# Shaping a minibinder to the surface of a cupin

The surface this binder covers is a patchwork of strands and loops, where acidic side chains lie beside exposed valine, leucine, methionine and proline. It belongs to a cupin domain-containing protein from Actinomycetes.

The target sequence: MTRPVKIRYGTADATPSGMVVEEISTGAGEPAQAWPFQGSRFVVPSGAVSELDVHEVAELWLVRTGTGTVRSDREEIEVGPGDAVYFPSMVPHQVQAGAEPLEVFSVWWLGGGR

The starting minibinder, 86 residues long: GFEEFVRLAREEMARAFEKERGRSYSITRVHLVLRAVARYLYERYAKPWMTPEQRAEFERIVDEVIAPYVEIAKRDLEEFLAERAR

Predicted complex (target, then binder):
């Protein structure tokens, strides 16, 4: 029996760049529910630059608050509240937060989301 | 005891790093996975007996264990980016 689930986010951890990340929490000791995606919410402190990441999963960022400059190879994309950015598999991504902290909800998945 | 628990934690973090290393070039992911493993082991096996002093020492040890793995992840990413640019 399948029903809607309110997603819970786990413990907030700070990365070396100062980015604070909460990944979607899965229940301890339960068999993993096979969701077609994983995700997080994160905050890049004002003026900070996130780690540069590359991975097989495709990723979608949904900007909630703040502004920033997303960098990928030689591309720069300005983002603000309500914007979304899609990163295909193996596309490098990094963001510099503007004058205010940048808050993003992220979702990632393999391939066509089977 | 504390020493045996720390040995277990080092072993499990090493296993988690090697698993993660084969899947991505994400410095963020390496850092977060290793901290999550350490947190899980503490909650599962250590929380009932670990003193505040031991907890503080364990946190320091976790940071020391993670740092060289993050440096390896940075090197792997740099190598990938260099190859991509060619």
């Amino acid at each position: 029996m399948t029903r809607p689930v309110k997603i819970r986010y786990g413990t907030a951890d700070a990365t070396p760049s100062g980015m604070v990340v909460e990944e979607i929490s899965t229940g301890a000791g339960e068999p993993a529910q096979a969701w077609p995606f994983q995700g997080s919410r994160f905050v890049v402190p004002s003026g900070a630059v996130s780690e540069l990441d590359v991975h097989e999963v495709a990723e979608l960022w949904l900007v909630r608050t703040g502004t920033g400059t997303v960098r990928s190879d030689r591309e720069e994309i300005e983002v603000g509240p309500g914007d979304a950015v899609y990163f295909p598999s193996m596309v490098p991504h990094q963001v510099q937060a503007g004058a205010e902290p940048l808050e993003v909800f992220s979702v990632w998945w393999l391939g066509g989301g089977r | 005891g504390f020493e045996e628990f720390v040995r277990l934690a080092r072993e499990e973090m090493a296993r988690a790093f090697e698993k993660e290393r084969g899947r991505s070039y994400s410095i963020t992911r390496v850092h977060l996975v290793l901290r999550a493993v350490a947190r899980y082991l503490y909650e599962r096996y250590a929380k009932p007996w670990m003193t505040p002093e031991q907890r503080a020492e364990f946190e320091r040890i976790v940071d020391e264990v993670i740092a060289p793995y993050v440096e390896i992840a940075k090197r792997d990413l740099e190598e990938f980016l260099a190859e991509r640019a060619r």

The binder meets this surface in three places. A loop runs beside target residues D53 to H55, helix 2 crosses the region around the target's D13 and E23, and helix 3 covers the target's L52, V54, M90 and P92.

Every structure here is computed, and every verdict on binding comes from a predicted interface score rather than a measurement. Each trial mutates the parent sequence, meaning the best binder so far, and a variant replaces it only by outscoring it.

## 1. What does I27P/R39E do?

This helix 2 pair is predicted to impair binding. Proline gives up isoleucine's contact with target E51 and its backbone hydrogen bond to target D53, while neighbouring T28 loses its contacts too. Glutamate at 39 removes a salt bridge to target D13 and plausibly repels that acid. New bonds elsewhere, including those from binder R23 to target E56, do not compensate.

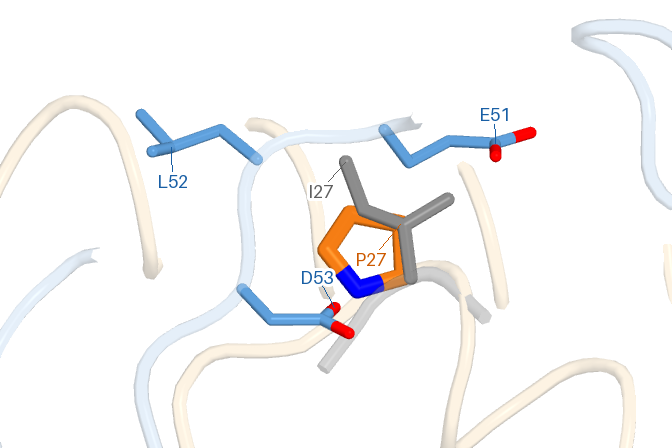
I27P beside target E51, L52 and D53, with the old side chain gray, the new one orange and target residues blue. In every panel, a dashed line is a polar contact in that particular model; the text follows the consensus of the predictions, so the two can differ.

## 2. How does I27P/T28A/R35K fare?

The modelled interaction gets stronger, and this becomes the parent sequence. Near the start of helix 2, A28 trades threonine's hydrogen bonds to target D53 and contact with M19 for a seat against T15 and E51. Binder P27 only grazes target L52, and K35 loses arginine's salt bridge to target D13.

The contacts alone do not explain the gain. Proline often suits a helix's first turn and alanine favors helices, so backbone shape may contribute.

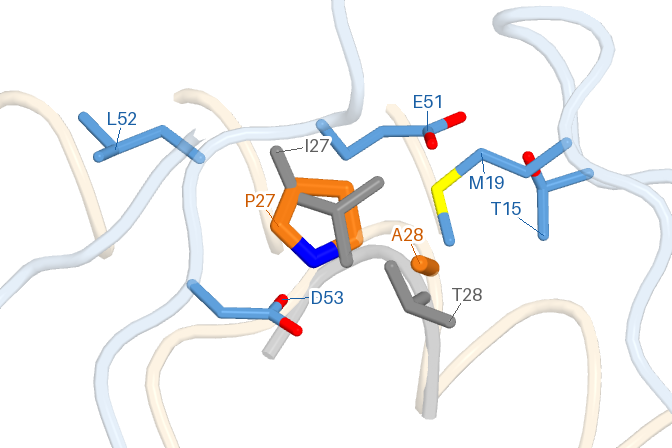
T28A and I27P with target T15, M19, E51, L52 and D53.

## 3. What comes of S26M/A28Y/F80A?

It is far inferior by the score, and the binder can no longer be placed reliably. Methionine lacks the hydroxyl of loop residue S26, which bonded to target D53. Tyrosine adds bulk where A28 met target T15 and E51, and alanine removes the helix 3 ring that covered target V54 and M90. Any of these could be responsible.

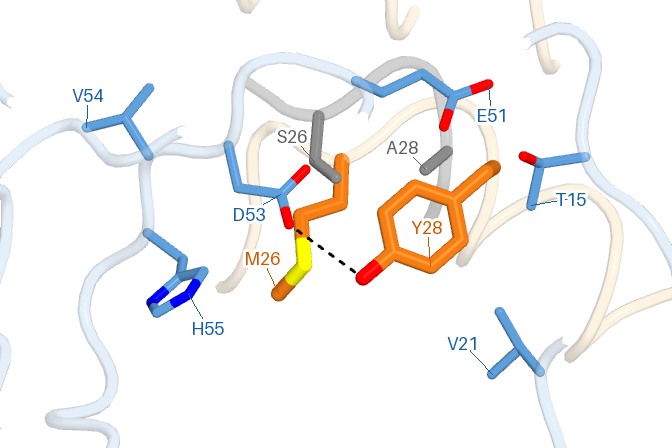
A28Y and S26M near target T15, E51, D53 and V54.

## 4. What happens with Y25I/L32P/K35R?

Predicted binding falls sharply, leaving the binder's position uncertain. In the parent sequence, Y25 pairs its backbone with target V54 and leans on M90, while binder L32 touches target D13, T15 and V21. Proline inside helix 2 is a likely culprit because it interrupts helical hydrogen bonding, though losing the tyrosine ring could also matter.

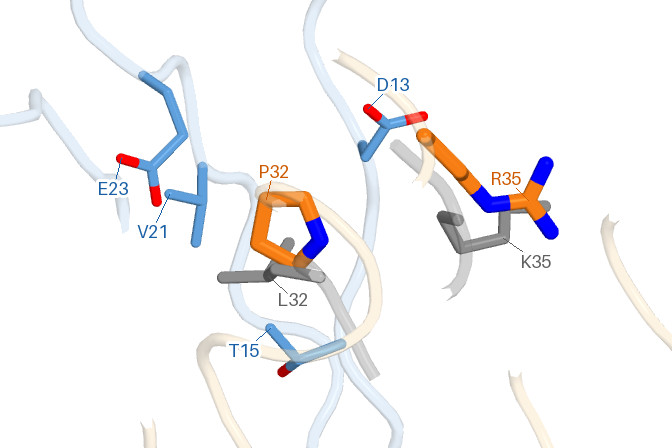
L32P and K35R with target D13, T15, V21 and E23.

## 5. Where does L32H/R39N lead?

The modelled interaction gets much weaker. H32 makes hydrogen bonds to target D13 and E23 but gives up leucine's packing against T15 and V21. Binder N39 loses both target T11 and the D13 salt bridge, and binder A28 and H31 slip off target T15. The new polar bonds seem a poor exchange for helix 2's former fit.

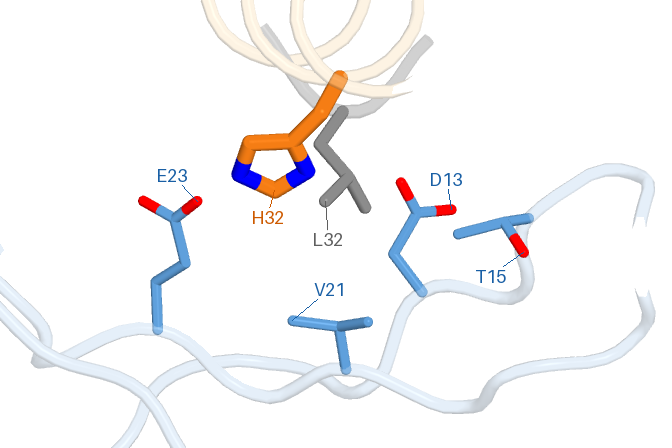
L32H among target D13, T15, V21 and E23.

## 6. What is the effect of K35E/V70I/L77M?

The combination is predicted to impair binding severely, and no dependable complex emerges. K35E puts a negative charge near target D13, which may repel it. On helix 3, V70 only skimmed target P16, but L77 rested on target L52 and V54, where a more flexible methionine might fit less well.

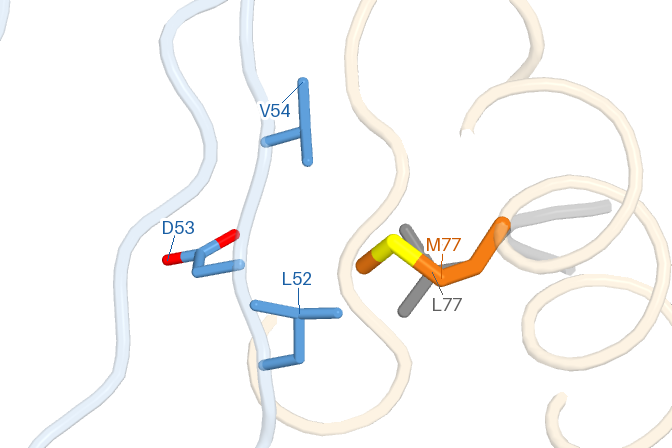
L77M beside target L52, D53 and V54.

## 7. How does P27V/L77F/F80I compare?

By the score, it is far inferior. V27 makes only glancing contact with target E51. The larger F77 adds target D53 to its neighbours, but I80 loses target M90 and scarcely reaches V54. Binder L81 also leaves target P92, and binder S24 leaves target H55. All the new side chains are hydrophobic, which suggests that shape matters here as well as greasiness.

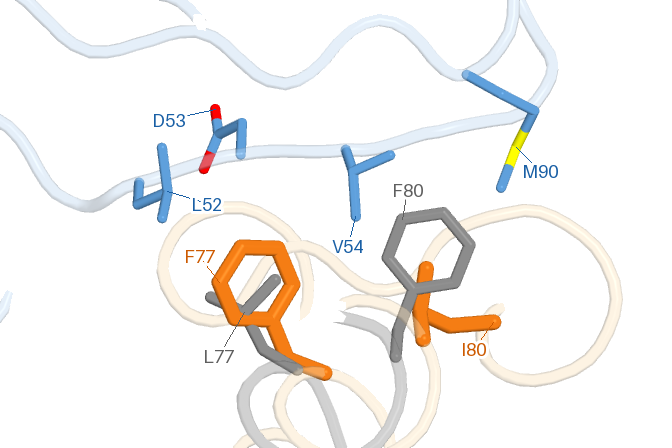
L77F and F80I with target L52, D53, V54 and M90.

## 8. What follows from P27I/A28Y/H31S?

The modelled interaction weakens greatly. I27 regains target E51, and Y28 adds a hydrogen bond to target D53. However, the short S31 loses histidine's bond to the target's A14 backbone and its contacts with T15 and P16. Uncovering that patch, or crowding position 28, may outweigh the additions.

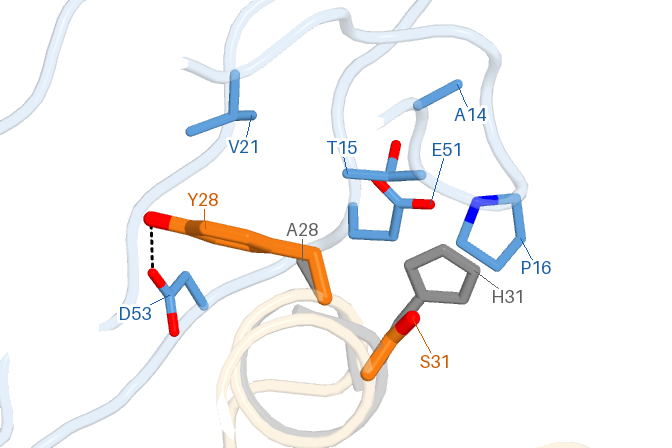
A28Y and H31S near target A14, T15, P16, E51 and D53.

## 9. What does A28T/H31V/P68A change?

It is predicted to improve binding and becomes the parent sequence. T28 leaves target T15 and E51, recovering M19 and its hydrogen bonds to D53. V31 loses the bond to target A14 but, unlike serine, stays against T15, hinting that nonpolar contact is enough here. Position 68 has no lasting target contact before or after, though removing proline may steady helix 3. No single mutation can take the credit.

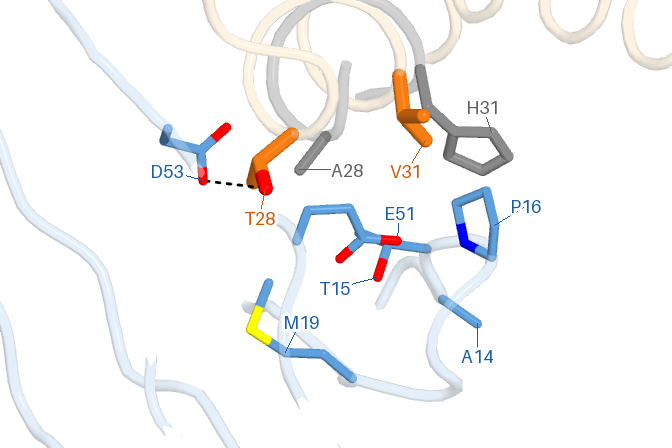
A28T and H31V with target A14, T15, M19 and D53.

## 10. How does R23M/S26Q/R39V turn out?

Predicted binding is much poorer, with no trustworthy arrangement of the two chains. In the parent sequence's loop, R23 pairs its backbone with target E56, and S26 bonds to target D53, where glutamine may be too long. Valine at 39 cannot replace arginine's salt bridge to target D13, so both the loop and helix 2 may lose their footing.

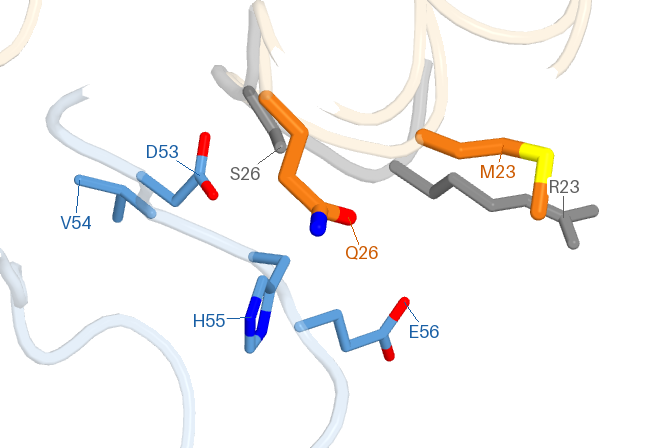
S26Q and R23M along target D53, V54, H55 and E56.

## 11. What results from S24Y/T28A?

This pair is superior by the score and is carried forward as the parent sequence. In the loop, Y24 keeps serine's contact with target H55 and extends to V57. A28 again swaps target M19 and D53 for T15 and E51, while binder V31 reaches target P16.

Improved variants have now exchanged alanine and threonine in both directions. The tyrosine's broader coverage is therefore an attractive explanation, although it is not tested alone.

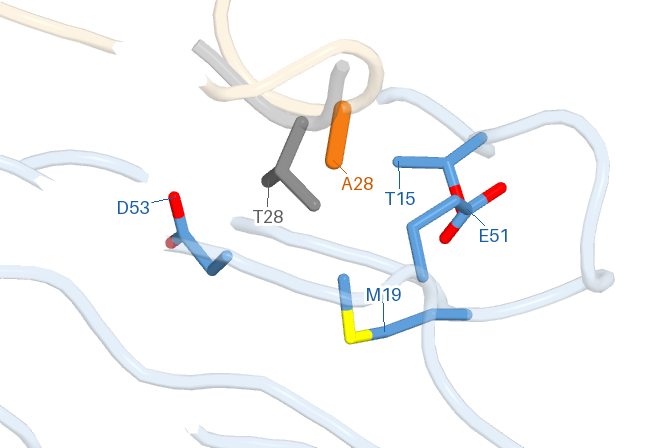
T28A among target T15, M19, E51 and D53.

## 12. What about Y24H/R29M/F80L?

The modelled interaction becomes far weaker. The smaller H24 ring keeps target H55 but loses V57. On helix 2, neutral M29 forfeits the salt bridge to target E23, merely brushing that residue and W108. L80 still covers target V54 and M90, yet neighbouring L81 loses target P92. Lost charge pairing and reduced coverage could both contribute.

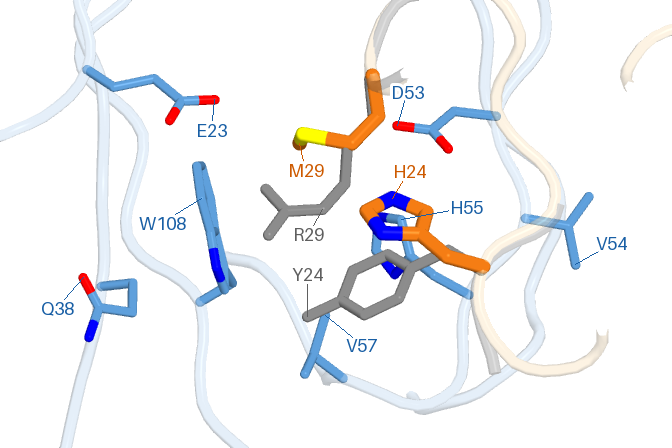
Y24H and R29M with target E23, H55, V57 and W108.

## 13. How does R23E/Y40H perform?

It is predicted to impair binding. E23 in the binder loop loses arginine's backbone hydrogen bond to target E56 and keeps only faint contact with H55 and E56. Repulsion between the glutamates may push the loop away. Binder position 40, on helix 2, has no persistent target contact in either form, though an indirect effect is possible.

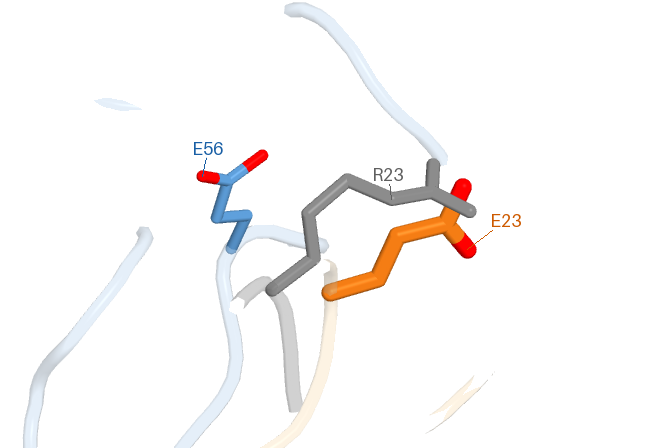
R23E beside target E56.

## 14. What does A28K/V31G bring?

The variant is far inferior by the score. K28 retains target T15 and E51, adds M19 and forms a salt bridge with D53. G31, however, has no side chain to lay against target P16, and glycine tends to loosen helices. As in trial 8, enlarging position 28 while shrinking 31 adds contacts at one site and leaves the other bare.

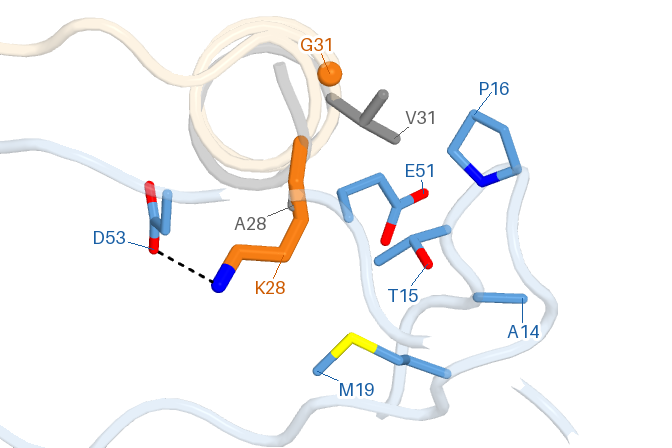
A28K and V31G near target T15, P16, M19, E51 and D53.

## 15. Where does Y24V/A28S/K35R land?

Predicted binding drops steeply. V24 touches target H55 but no longer V57. S28 keeps alanine's contacts and adds a hydrogen bond to target D53, while R35 lies against target D13 as lysine did. The missing tyrosine ring is the clearest suspect, but these modest contact changes do not fully explain so large a drop.

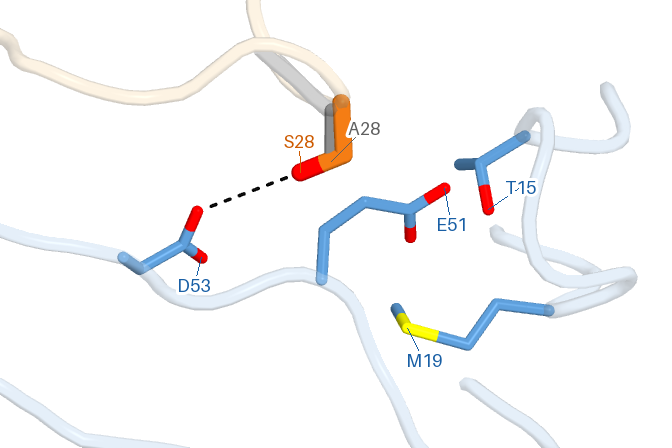
A28S with target T15, M19, E51 and D53.

## 16. What does Y24P/L81P do?

It is predicted to impair binding greatly, and the docking becomes uncertain. Proline removes the ring that spanned target H55 and V57 and constrains the binder loop. At 81, it replaces the leucine against target P92 and may also distort helix 3.

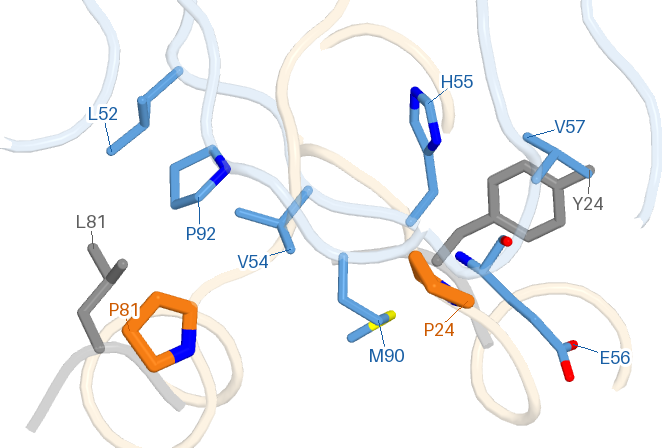
Y24P and L81P, laid onto the earlier design's pose, near target H55, V57, M90 and P92.

## 17. How does Y24K/S26K/L77Y fare?

The modelled interaction is much weaker, with no convincing placement of the binder. Lysines might seem suited to an acidic target, but these replace a ring against target H55 and V57 and a compact hydrogen-bond partner for D53. Y77 also brings bulk and a hydroxyl to the target's nonpolar L52 and V54. Local fit probably matters more than overall charge.

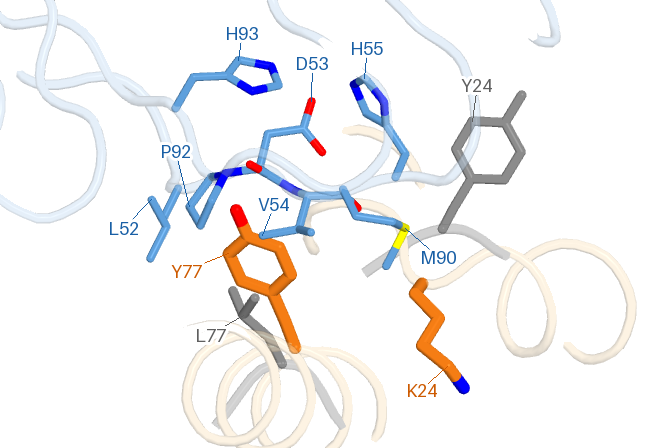
Y24K and L77Y, laid onto the earlier design's pose, near target L52, D53, V54 and H55.

## What this target wants from a binder

The best design comes from trial 11 and carries S24Y/P68A together with I27P/T28A/H31V/R35K on helix 2. It is far superior to the start by the score, and its interface is predicted with confidence.

Its sequence: GFEEFVRLAREEMARAFEKERGRYYSPARVVLVLKAVARYLYERYAKPWMTPEQRAEFERIVDEVIAAYVEIAKRDLEEFLAERAR

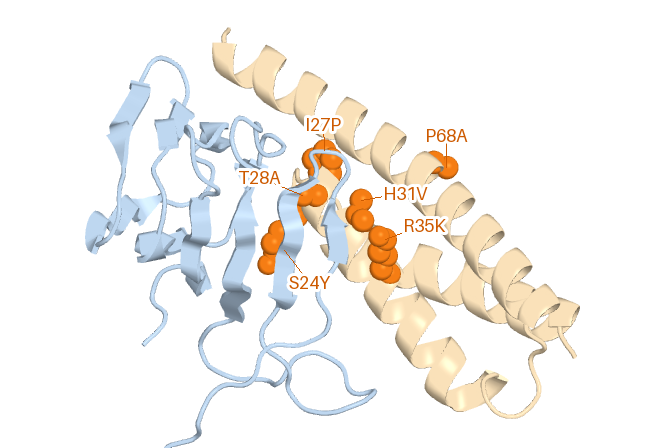
The final complex, with the target pale blue, the binder pale orange and side chains that differ from the start as orange spheres.

Because mutations always come in groups, preferences at individual positions are inferences. In the binder loop, the predictions favor backbone pairing from R23 and Y25 to target E56 and V54, a large aromatic at 24 spanning target H55 and V57, and a small hydrogen-bond donor at 26 for target D53.

On helix 2, they favor proline at 27, alanine or threonine at 28, valine at 31 near target T15 and P16, and leucine at 32 against target V21. Arginines at 29 and 39 pair with target E23 and D13, with lysine at 35 alongside. On helix 3, L77, F80 and L81 provide hydrophobic cover for target L52, V54, M90 and P92. Binder R84, never varied, adds a salt bridge to target D73.

The predictions disfavor variants with acids at binder positions 23, 35 or 39, proline at 32 or 81, or a bulky residue at 28 combined with a tiny one at 31. They favor preserving close nonpolar packing and the salt bridges from 29 and 39 over trading them for extra polar bonds.